# Mutations in a minibinder modelled against NlpE

The target was the copper resistance protein NlpE from Reyranella, possibly a single domain of it: MRAIAKILGGVAPLILSTGAFAQDWTPTKPVWDQADRLTCKETFRYYCKPTGQWQCLSRTGRANFRIDFRRNKVAWDDTAAGWDIKGRAFKAYPLMSPDKPAMSLLLSDGRLFKFLYKAKDQKGPYDLEARLLGYEDPGPEVTDFTCSRS

The starting design was a 69-residue minibinder: SDDNEAAVATVKYLLSPLETKKFPKPQGLLLLWSLKEILEDFDFDDKEQKSFMKRAKKVAKRFKKALKK

Co-folded model of the target and the binder:
């Protein structure tokens, strides 16, 4: 894919971006009705560990988080760690924030994977921002992502 | 529904230790953030929603008071 896109990268992005791969995200439908799978790239992680006093650290991206809506599975691509999708929430016009859809997955370990509304200057319907919230050993963490159809 | 049952169970799981254990402030706030998002995104019956929100607000106020000290 990358090699072919490189050869054609400057000629006609519309031809490549609108072919069999992509359609715009429809804001009134959840992403899992519009894609079978997502690949989410870690862009930022904030996590805490219990070292006498809790210490919180930050880092930039490491690995991809894959989501398979058909199988109800999520997993990191660099380890065997994975979880089931236990619940899905979608509200096109939530009461607390009626100008943004609410879209999230509840994972089998109790963590929440939340899809974020992209800013108006974002290009391409494949890049969704997302956030994993909750508790991962040794402590609470938040990880930010950008996600694309895969 | 299965989504509602999972959300209720998760909210109960998160609220109990938040109410009873002394989390350090950053860890408590991260867990409260996750809890708030679940309560906003998933559907609960009106009685459950009001009860969970009241409990969550009480915990959140406790962490805000800790900021003042």
């Amino acid at each position: 894919m990358r090699a072919i896109a490189k050869i054609l990268g400057g000629v006609a992005p519309l031809i490549l971006s609108t072919g069999a791969f992509a359609q715009d995200w429809t804001p009134t439908k959840p992403v899992w009705d519009q894609a079978d799978r997502l690949t989410c790239k870690e862009t930022f992680r904030y996590y805490c560990k219990p070292t006498g006093q809790w210490q919180c650290l930050s880092r930039t991206g490491r690995a991809n988080f894959r989501i398979d809506f058909r199988r109800n599975k999520v997993a990191w691509d660099d380890t065997a760690a994975g979880w089931d999708i236990k619940g899905r929430a979608f509200k096109a016009y939530p009461l607390m924030s009626p100008d943004k859809p609410a879209m999230s997955l509840l994972l089998s370990d109790g963590r929440l994977f939340k899809f974020l509304y992209k800013a108006k200057d974002q290009k391409g319907p494949y890049d969704l921002e997302a956030r994993l919230l909750g508790y991962e050993d040794p402590g609470p963490e938040v990880t930010d992502f950008t996600c694309s159809r895969s | 529904s299965d989504d509602n049952e999972a959300a209720v169970a998760t909210v109960k799981y998160l609220l109990s230790p938040l109410e009873t254990k002394k989390f350090p402030k950053p860890q408590g706030l991260l867990l409260l953030w996750s809890l708030k998002e679940i309560l906003e995104d998933f559907d609960f019956d009106d009685k459950e929603q009001k009860s969970f929100m009241k409990r969550a607000k009480k915990v959140a106020k406790r962490f805000k008071k800790a900021l003042k000290k």

The site lay on target strands bearing hydrophobic L106, L112 and L133 and basic K91 and K114, and on loops carrying W54, Y135 and P140. The binder's second helix made most of the contacts, joined by its first helix and loops. All structures and effects were computed, and none was confirmed by experiment. Each variant was compared with the template, the best design up to that point.

## W33V and S34Y

In the binder's second helix, W33 lay against target R131, L133 and V142, and S34 against L133. With both mutated, predicted binding was reduced. V33 made no lasting contact, while Y34 hydrogen-bonded to the backbone of target G110 and R111 and met L112 and L133 through Y135. Losing the broad tryptophan ring may have outweighed these gains, but the two effects were not separated.

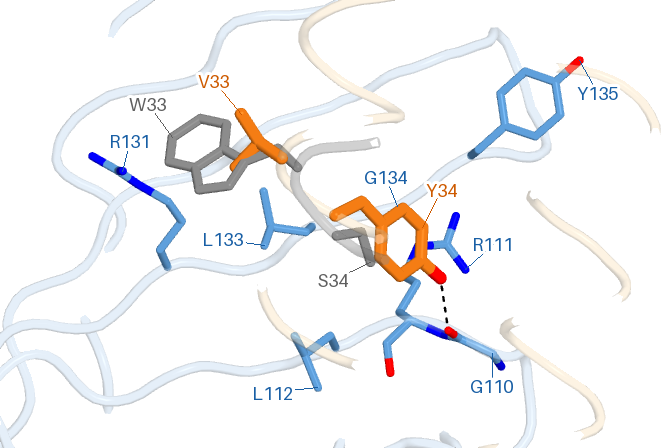
Close-up of W33V and S34Y near target G110, L112, R131, L133 and Y135, with old side chains gray, new ones orange and target residues blue. Each close-up shows one of several predicted models, with close polar atoms joined by dashes; the description keeps to bonds found in a majority of the models.

## D41Q

Binder D41, at the end of the second helix, formed a hydrogen bond with target S104 and a salt bridge with K114. The glutamine variant was predicted to bind far more weakly, and it could not be placed reliably on the target. Glutamine is longer and neutral, so it probably could not reproduce aspartate's close pairing with the lysine.

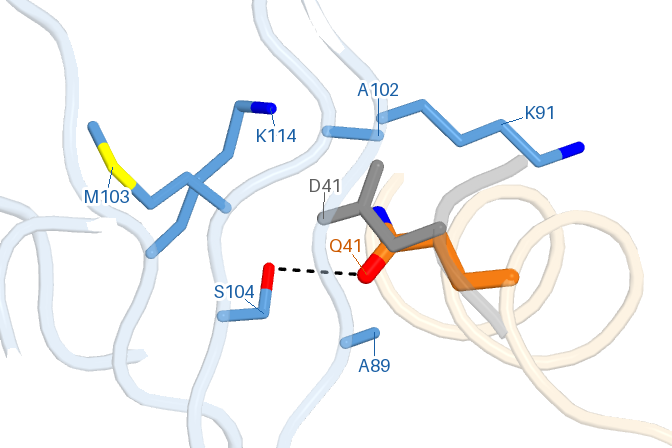
D41Q beside target K91, S104 and K114.

## E37R

One turn earlier, binder E37 rested against target L112 and K114 and also formed a salt bridge with that lysine. Arginine greatly reduced predicted binding. The resulting pose was too uncertain to interpret, but reversing the charge would be expected to turn attraction to K114 into repulsion.

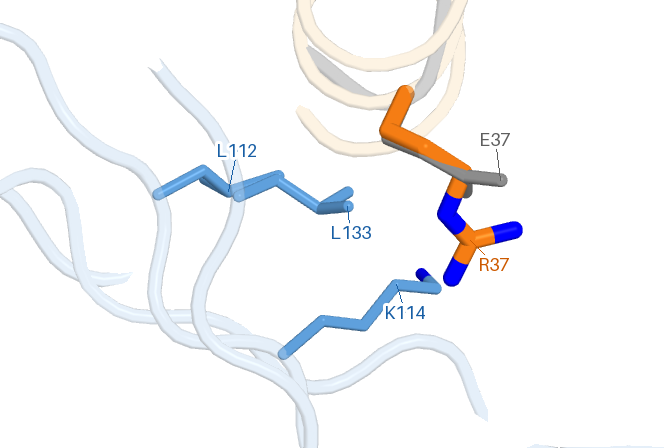
E37R, laid onto the template's pose, with target L112, K114 and L133.

## E37F

Phenylalanine next replaced the same glutamate, which contacted target L112 and paired with K114. Predicted binding was reduced, though less severely than with arginine. F37 kept both neighbors and reached target L133, but the salt bridge was gone, as were the contacts of binder W33 with target V142 and binder S34 with L133. Added hydrophobic surface apparently did not make up for the charge.

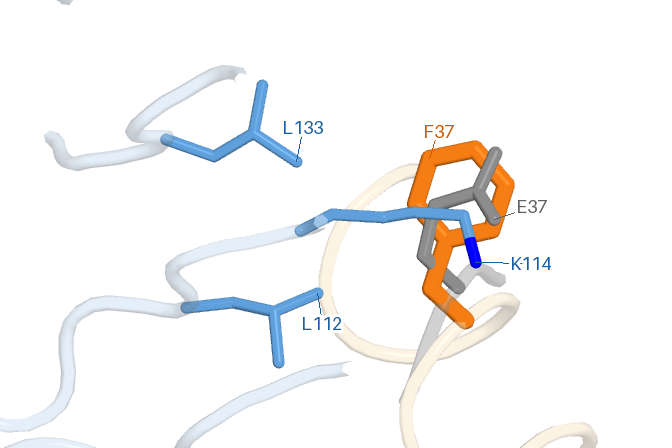
E37F among target L112, K114 and L133.

## P17K

P17, in the binder's first helix, had no persistent contact with the target. Changing it to lysine improved predicted binding, and this variant became the template. K17 formed no stable contact either, so the interface offered no direct explanation. Proline lacks the amide hydrogen needed for helical hydrogen bonding, and its removal may have steadied the helix.

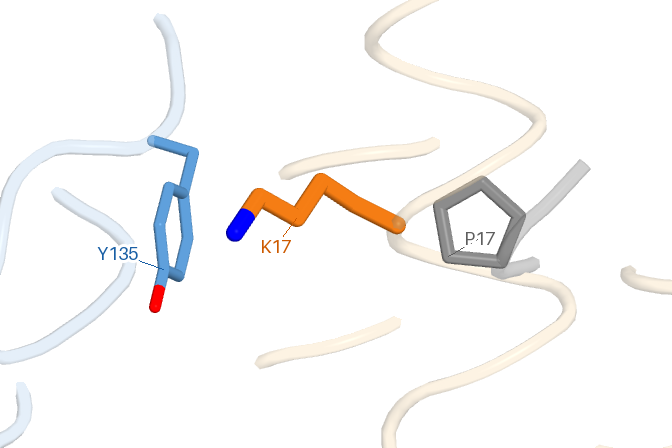
P17K near target Y135.

## D41A

In this template, binder D41 bonded to target S104 and K114, touched A102, and hydrogen-bonded through its backbone to K91. Truncation to alanine brought a large drop in predicted binding. A41 only grazed target A89, K91, A102 and S104, although binder E37 gained contact with L133. Together with D41Q, this suggested that the position needed to supply well-placed polar bonds, which a methyl group cannot do.

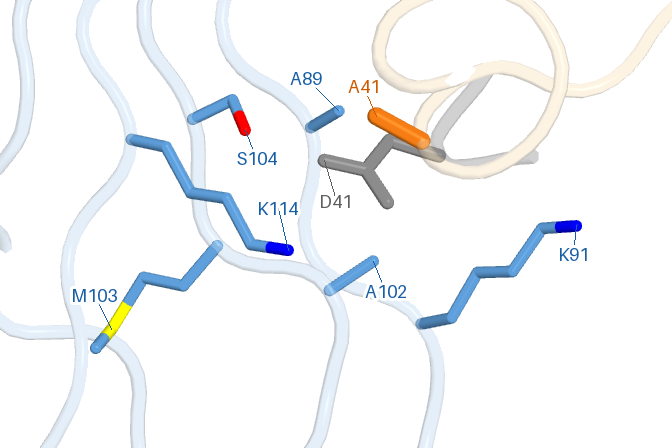
D41A with target A89, K91, A102, S104 and K114.

## L31A and K69N

Binder L31, in the second helix, contacted target Y135, whereas the terminal K69 had no regular partner. The double mutant was predicted to bind more tightly and was carried forward as the template. A31 still touched Y135, and N69 remained unengaged. Binder Y13 and F23 now reached target E136, and binder Q27 hydrogen-bonded to the Y135 backbone. The smaller alanine may have let this target loop settle closer, although neither mutation was tested alone.

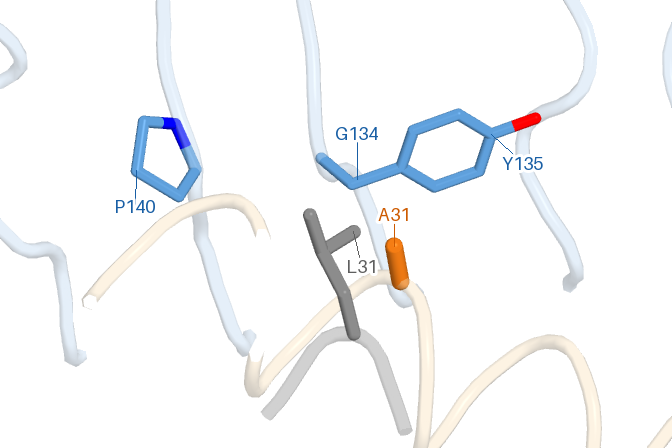
L31A next to target G134, Y135 and P140.

## K22N

K22 sat in the loop between the binder's first two helices, without a consistent target contact. Predicted binding fell when it became asparagine. N22 was similarly unengaged, but binder F23 lost target Y135 and E136, and binder S34 lost Y135, which binder Y13 picked up. The effect was probably indirect, perhaps through a change in loop shape.

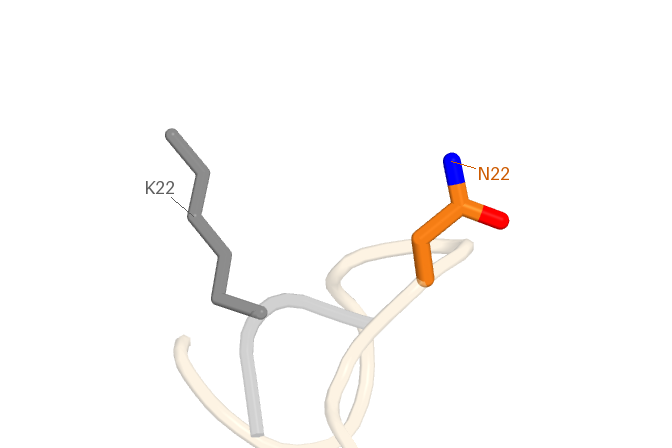
K22N, with the old binder laid onto the new pose and no target residue close enough to draw.

## L14Q and F23L

Binder L14, in the first helix, and F23, in the following loop, both lay against target Y135, and F23 also met E136. Mutating both left predicted binding essentially unchanged, and the template was kept. Q14 hydrogen-bonded to the backbone of target G110, and L23 touched target W54 and Y135. Elsewhere, binder T10, K17 and S34 gained contacts while Y13, Q27 and L30 lost some, so the changes may have offset one another.

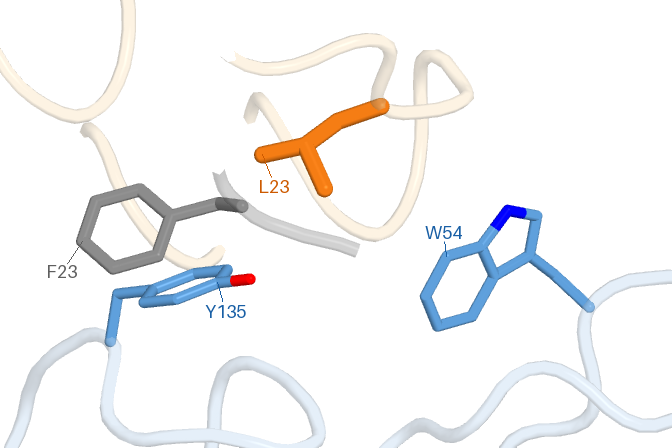
F23L with target W54 and Y135, the old binder laid onto the new pose.

## D41H

Histidine was substituted for binder D41, the partner of target S104 and K114. This variant was predicted to bind more weakly. H41 retained a hydrogen bond to S104 and lay against target A102, M103 and K114, but it formed no salt bridge, and binder W33 lost target V142. The surviving hydrogen bond may explain why the penalty was smaller than with alanine or glutamine.

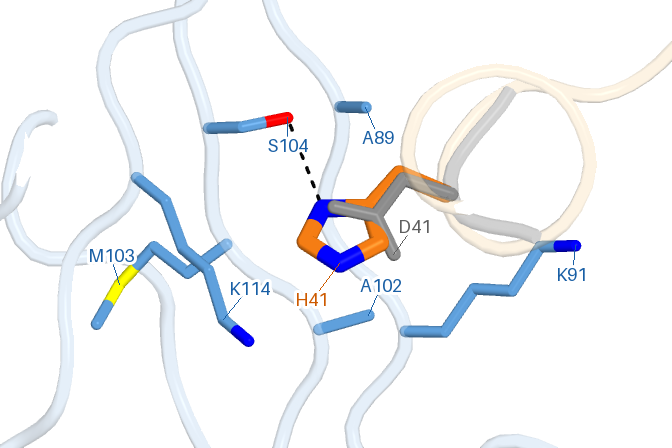
D41H among target A102, M103, S104 and K114.

## K21E and Q27A

Binder loop residue K21 had no regular target partner, while Q27, early in the second helix, touched target P140 and hydrogen-bonded to the Y135 backbone. Together the mutations reduced predicted binding. E21 stayed unengaged, and A27 met target W54 and P140 without the hydrogen bond. Binder F23, P26 and L30 lost contacts with target loops, though L30 and S34 gained others. The missing bond was a plausible cause, but the charge reversal could also have contributed.

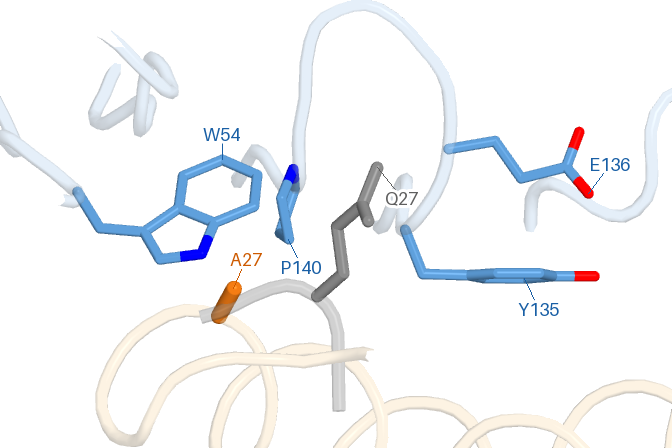
Q27A near target W54, Y135, E136 and P140.

## F23L

Binder F23, which lay against target Y135 and E136, was this time changed to leucine alone. Predicted binding stayed about level, and the mutation was not retained. L23 held no lasting contact, but binder K17 formed a salt bridge with target E136, and binder P26 reached target C56. The aromatic ring thus appeared dispensable, perhaps because nearby residues compensated.

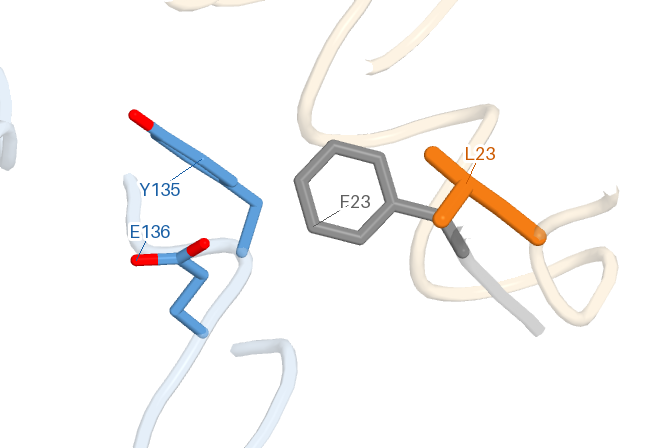
F23L beside target Y135 and E136.

## W33Y and D41W

These mutations replaced binder W33, which covered target R131, L133 and V142, and binder D41, which bonded to target S104 and K114. Predicted binding was sharply reduced, and no trustworthy pose emerged. Losing the aspartate could have sufficed, given the earlier variants, and tryptophan may also have crowded that polar site. The contribution of W33Y remained unknown.

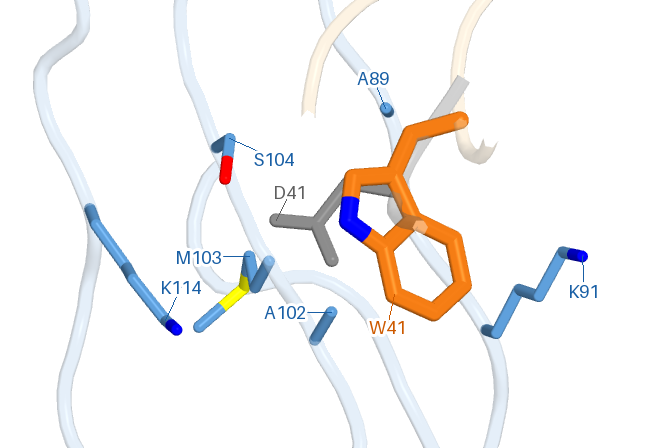
D41W with target K91, A102, S104 and K114.

## K17L

In the template, K17 of the binder's first helix only brushed target E136. Leucine made no appreciable difference to predicted binding and was not adopted. L17 contacted target Y135 and binder P26 gained C56, while binder F23 lost target Y135 and E136 and binder F42 lost L106. The similar results for lysine and leucine suggested that the earlier gain came from removing proline more than from adding charge.

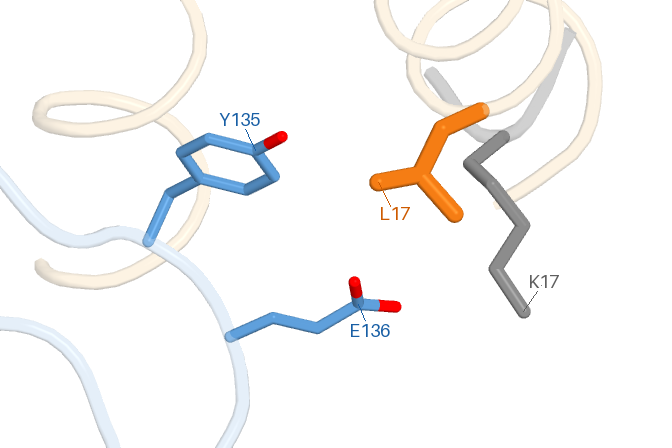
K17L near target Y135 and E136.

## L29F and S34Y

In the binder's second helix, L29 had no persistent target contact and S34 touched target Y135. The pair of aromatic substitutions lowered predicted binding. F29 found no partner, while Y34 hydrogen-bonded to the backbone of target G110 and met R111, L112 and Y135. Binder E37 and E40 gained contacts, but binder F23 lost target E136 and binder F42 lost L106. Tyrosine's bulk may have shifted the helix, although S34Y was never tested alone.

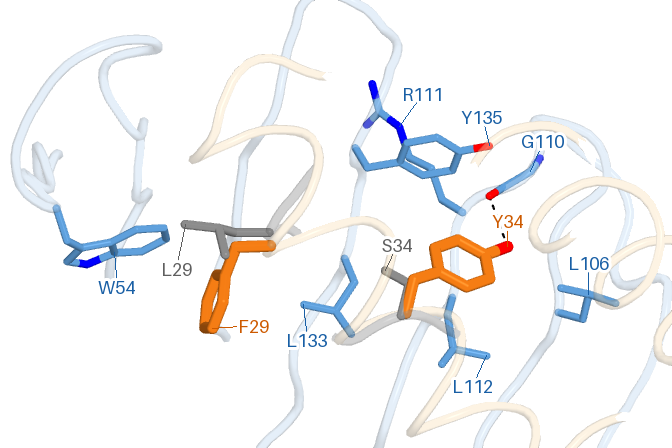
L29F and S34Y with target W54, G110, R111, L112 and Y135.

## A7L and L29N

Binder A7, in the first helix, had only marginal contact with target L106, and binder L29 had no regular partner. Weaker binding was predicted for the double mutant. L7 now rested against L106, N29 remained unengaged, and binder D41 gained packing with target S104. These contacts did not explain the decline. Asparagine suits helices poorly and may have destabilized the second one, but its effect was not isolated.

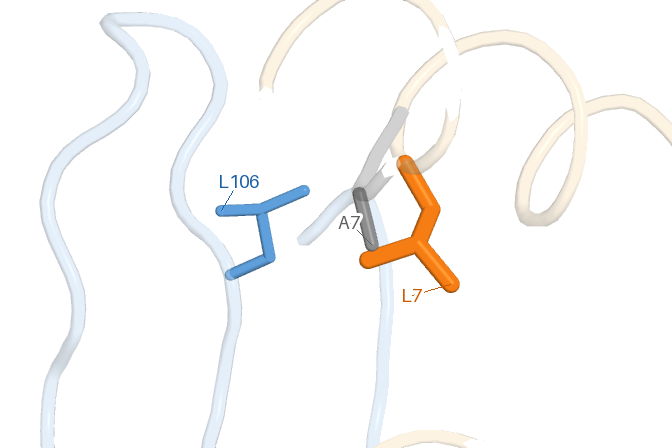
A7L beside target L106.

## Final design and the preferences of the site

The best design carried P17K, L31A and K69N: SDDNEAAVATVKYLLSKLETKKFPKPQGLLALWSLKEILEDFDFDDKEQKSFMKRAKKVAKRFKKALKN

It was predicted to bind far more tightly than the starting design, with a confidently modelled interface.

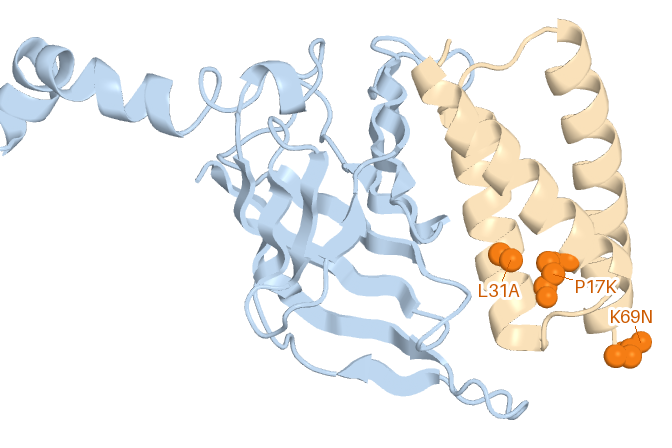
The final complex, with the target pale blue, the binder pale orange and side chains that differ from the start as orange spheres.

The predictions most clearly favored two acidic binder residues facing target K114: glutamate at 37, which also lay against target L112, and aspartate at 41, which also bonded to target S104. Every replacement tried at either position reduced predicted binding, even when it added contacts.

With less certainty, since these positions changed only in pairs, the predictions favored tryptophan at 33 over target R131, L133 and V142, small side chains at 31 and 34 beside target Y135, and glutamine at 27 to bond with that residue's backbone. Binder I38, F42 and D43 contacted target L112, L106 and K91, respectively, but were never varied.

Binder position 17 accepted lysine or leucine, and position 23 phenylalanine or leucine. The predictions argued against proline at 17, asparagine at 22 and, above all, removing or reversing the negative charge that faced target K114.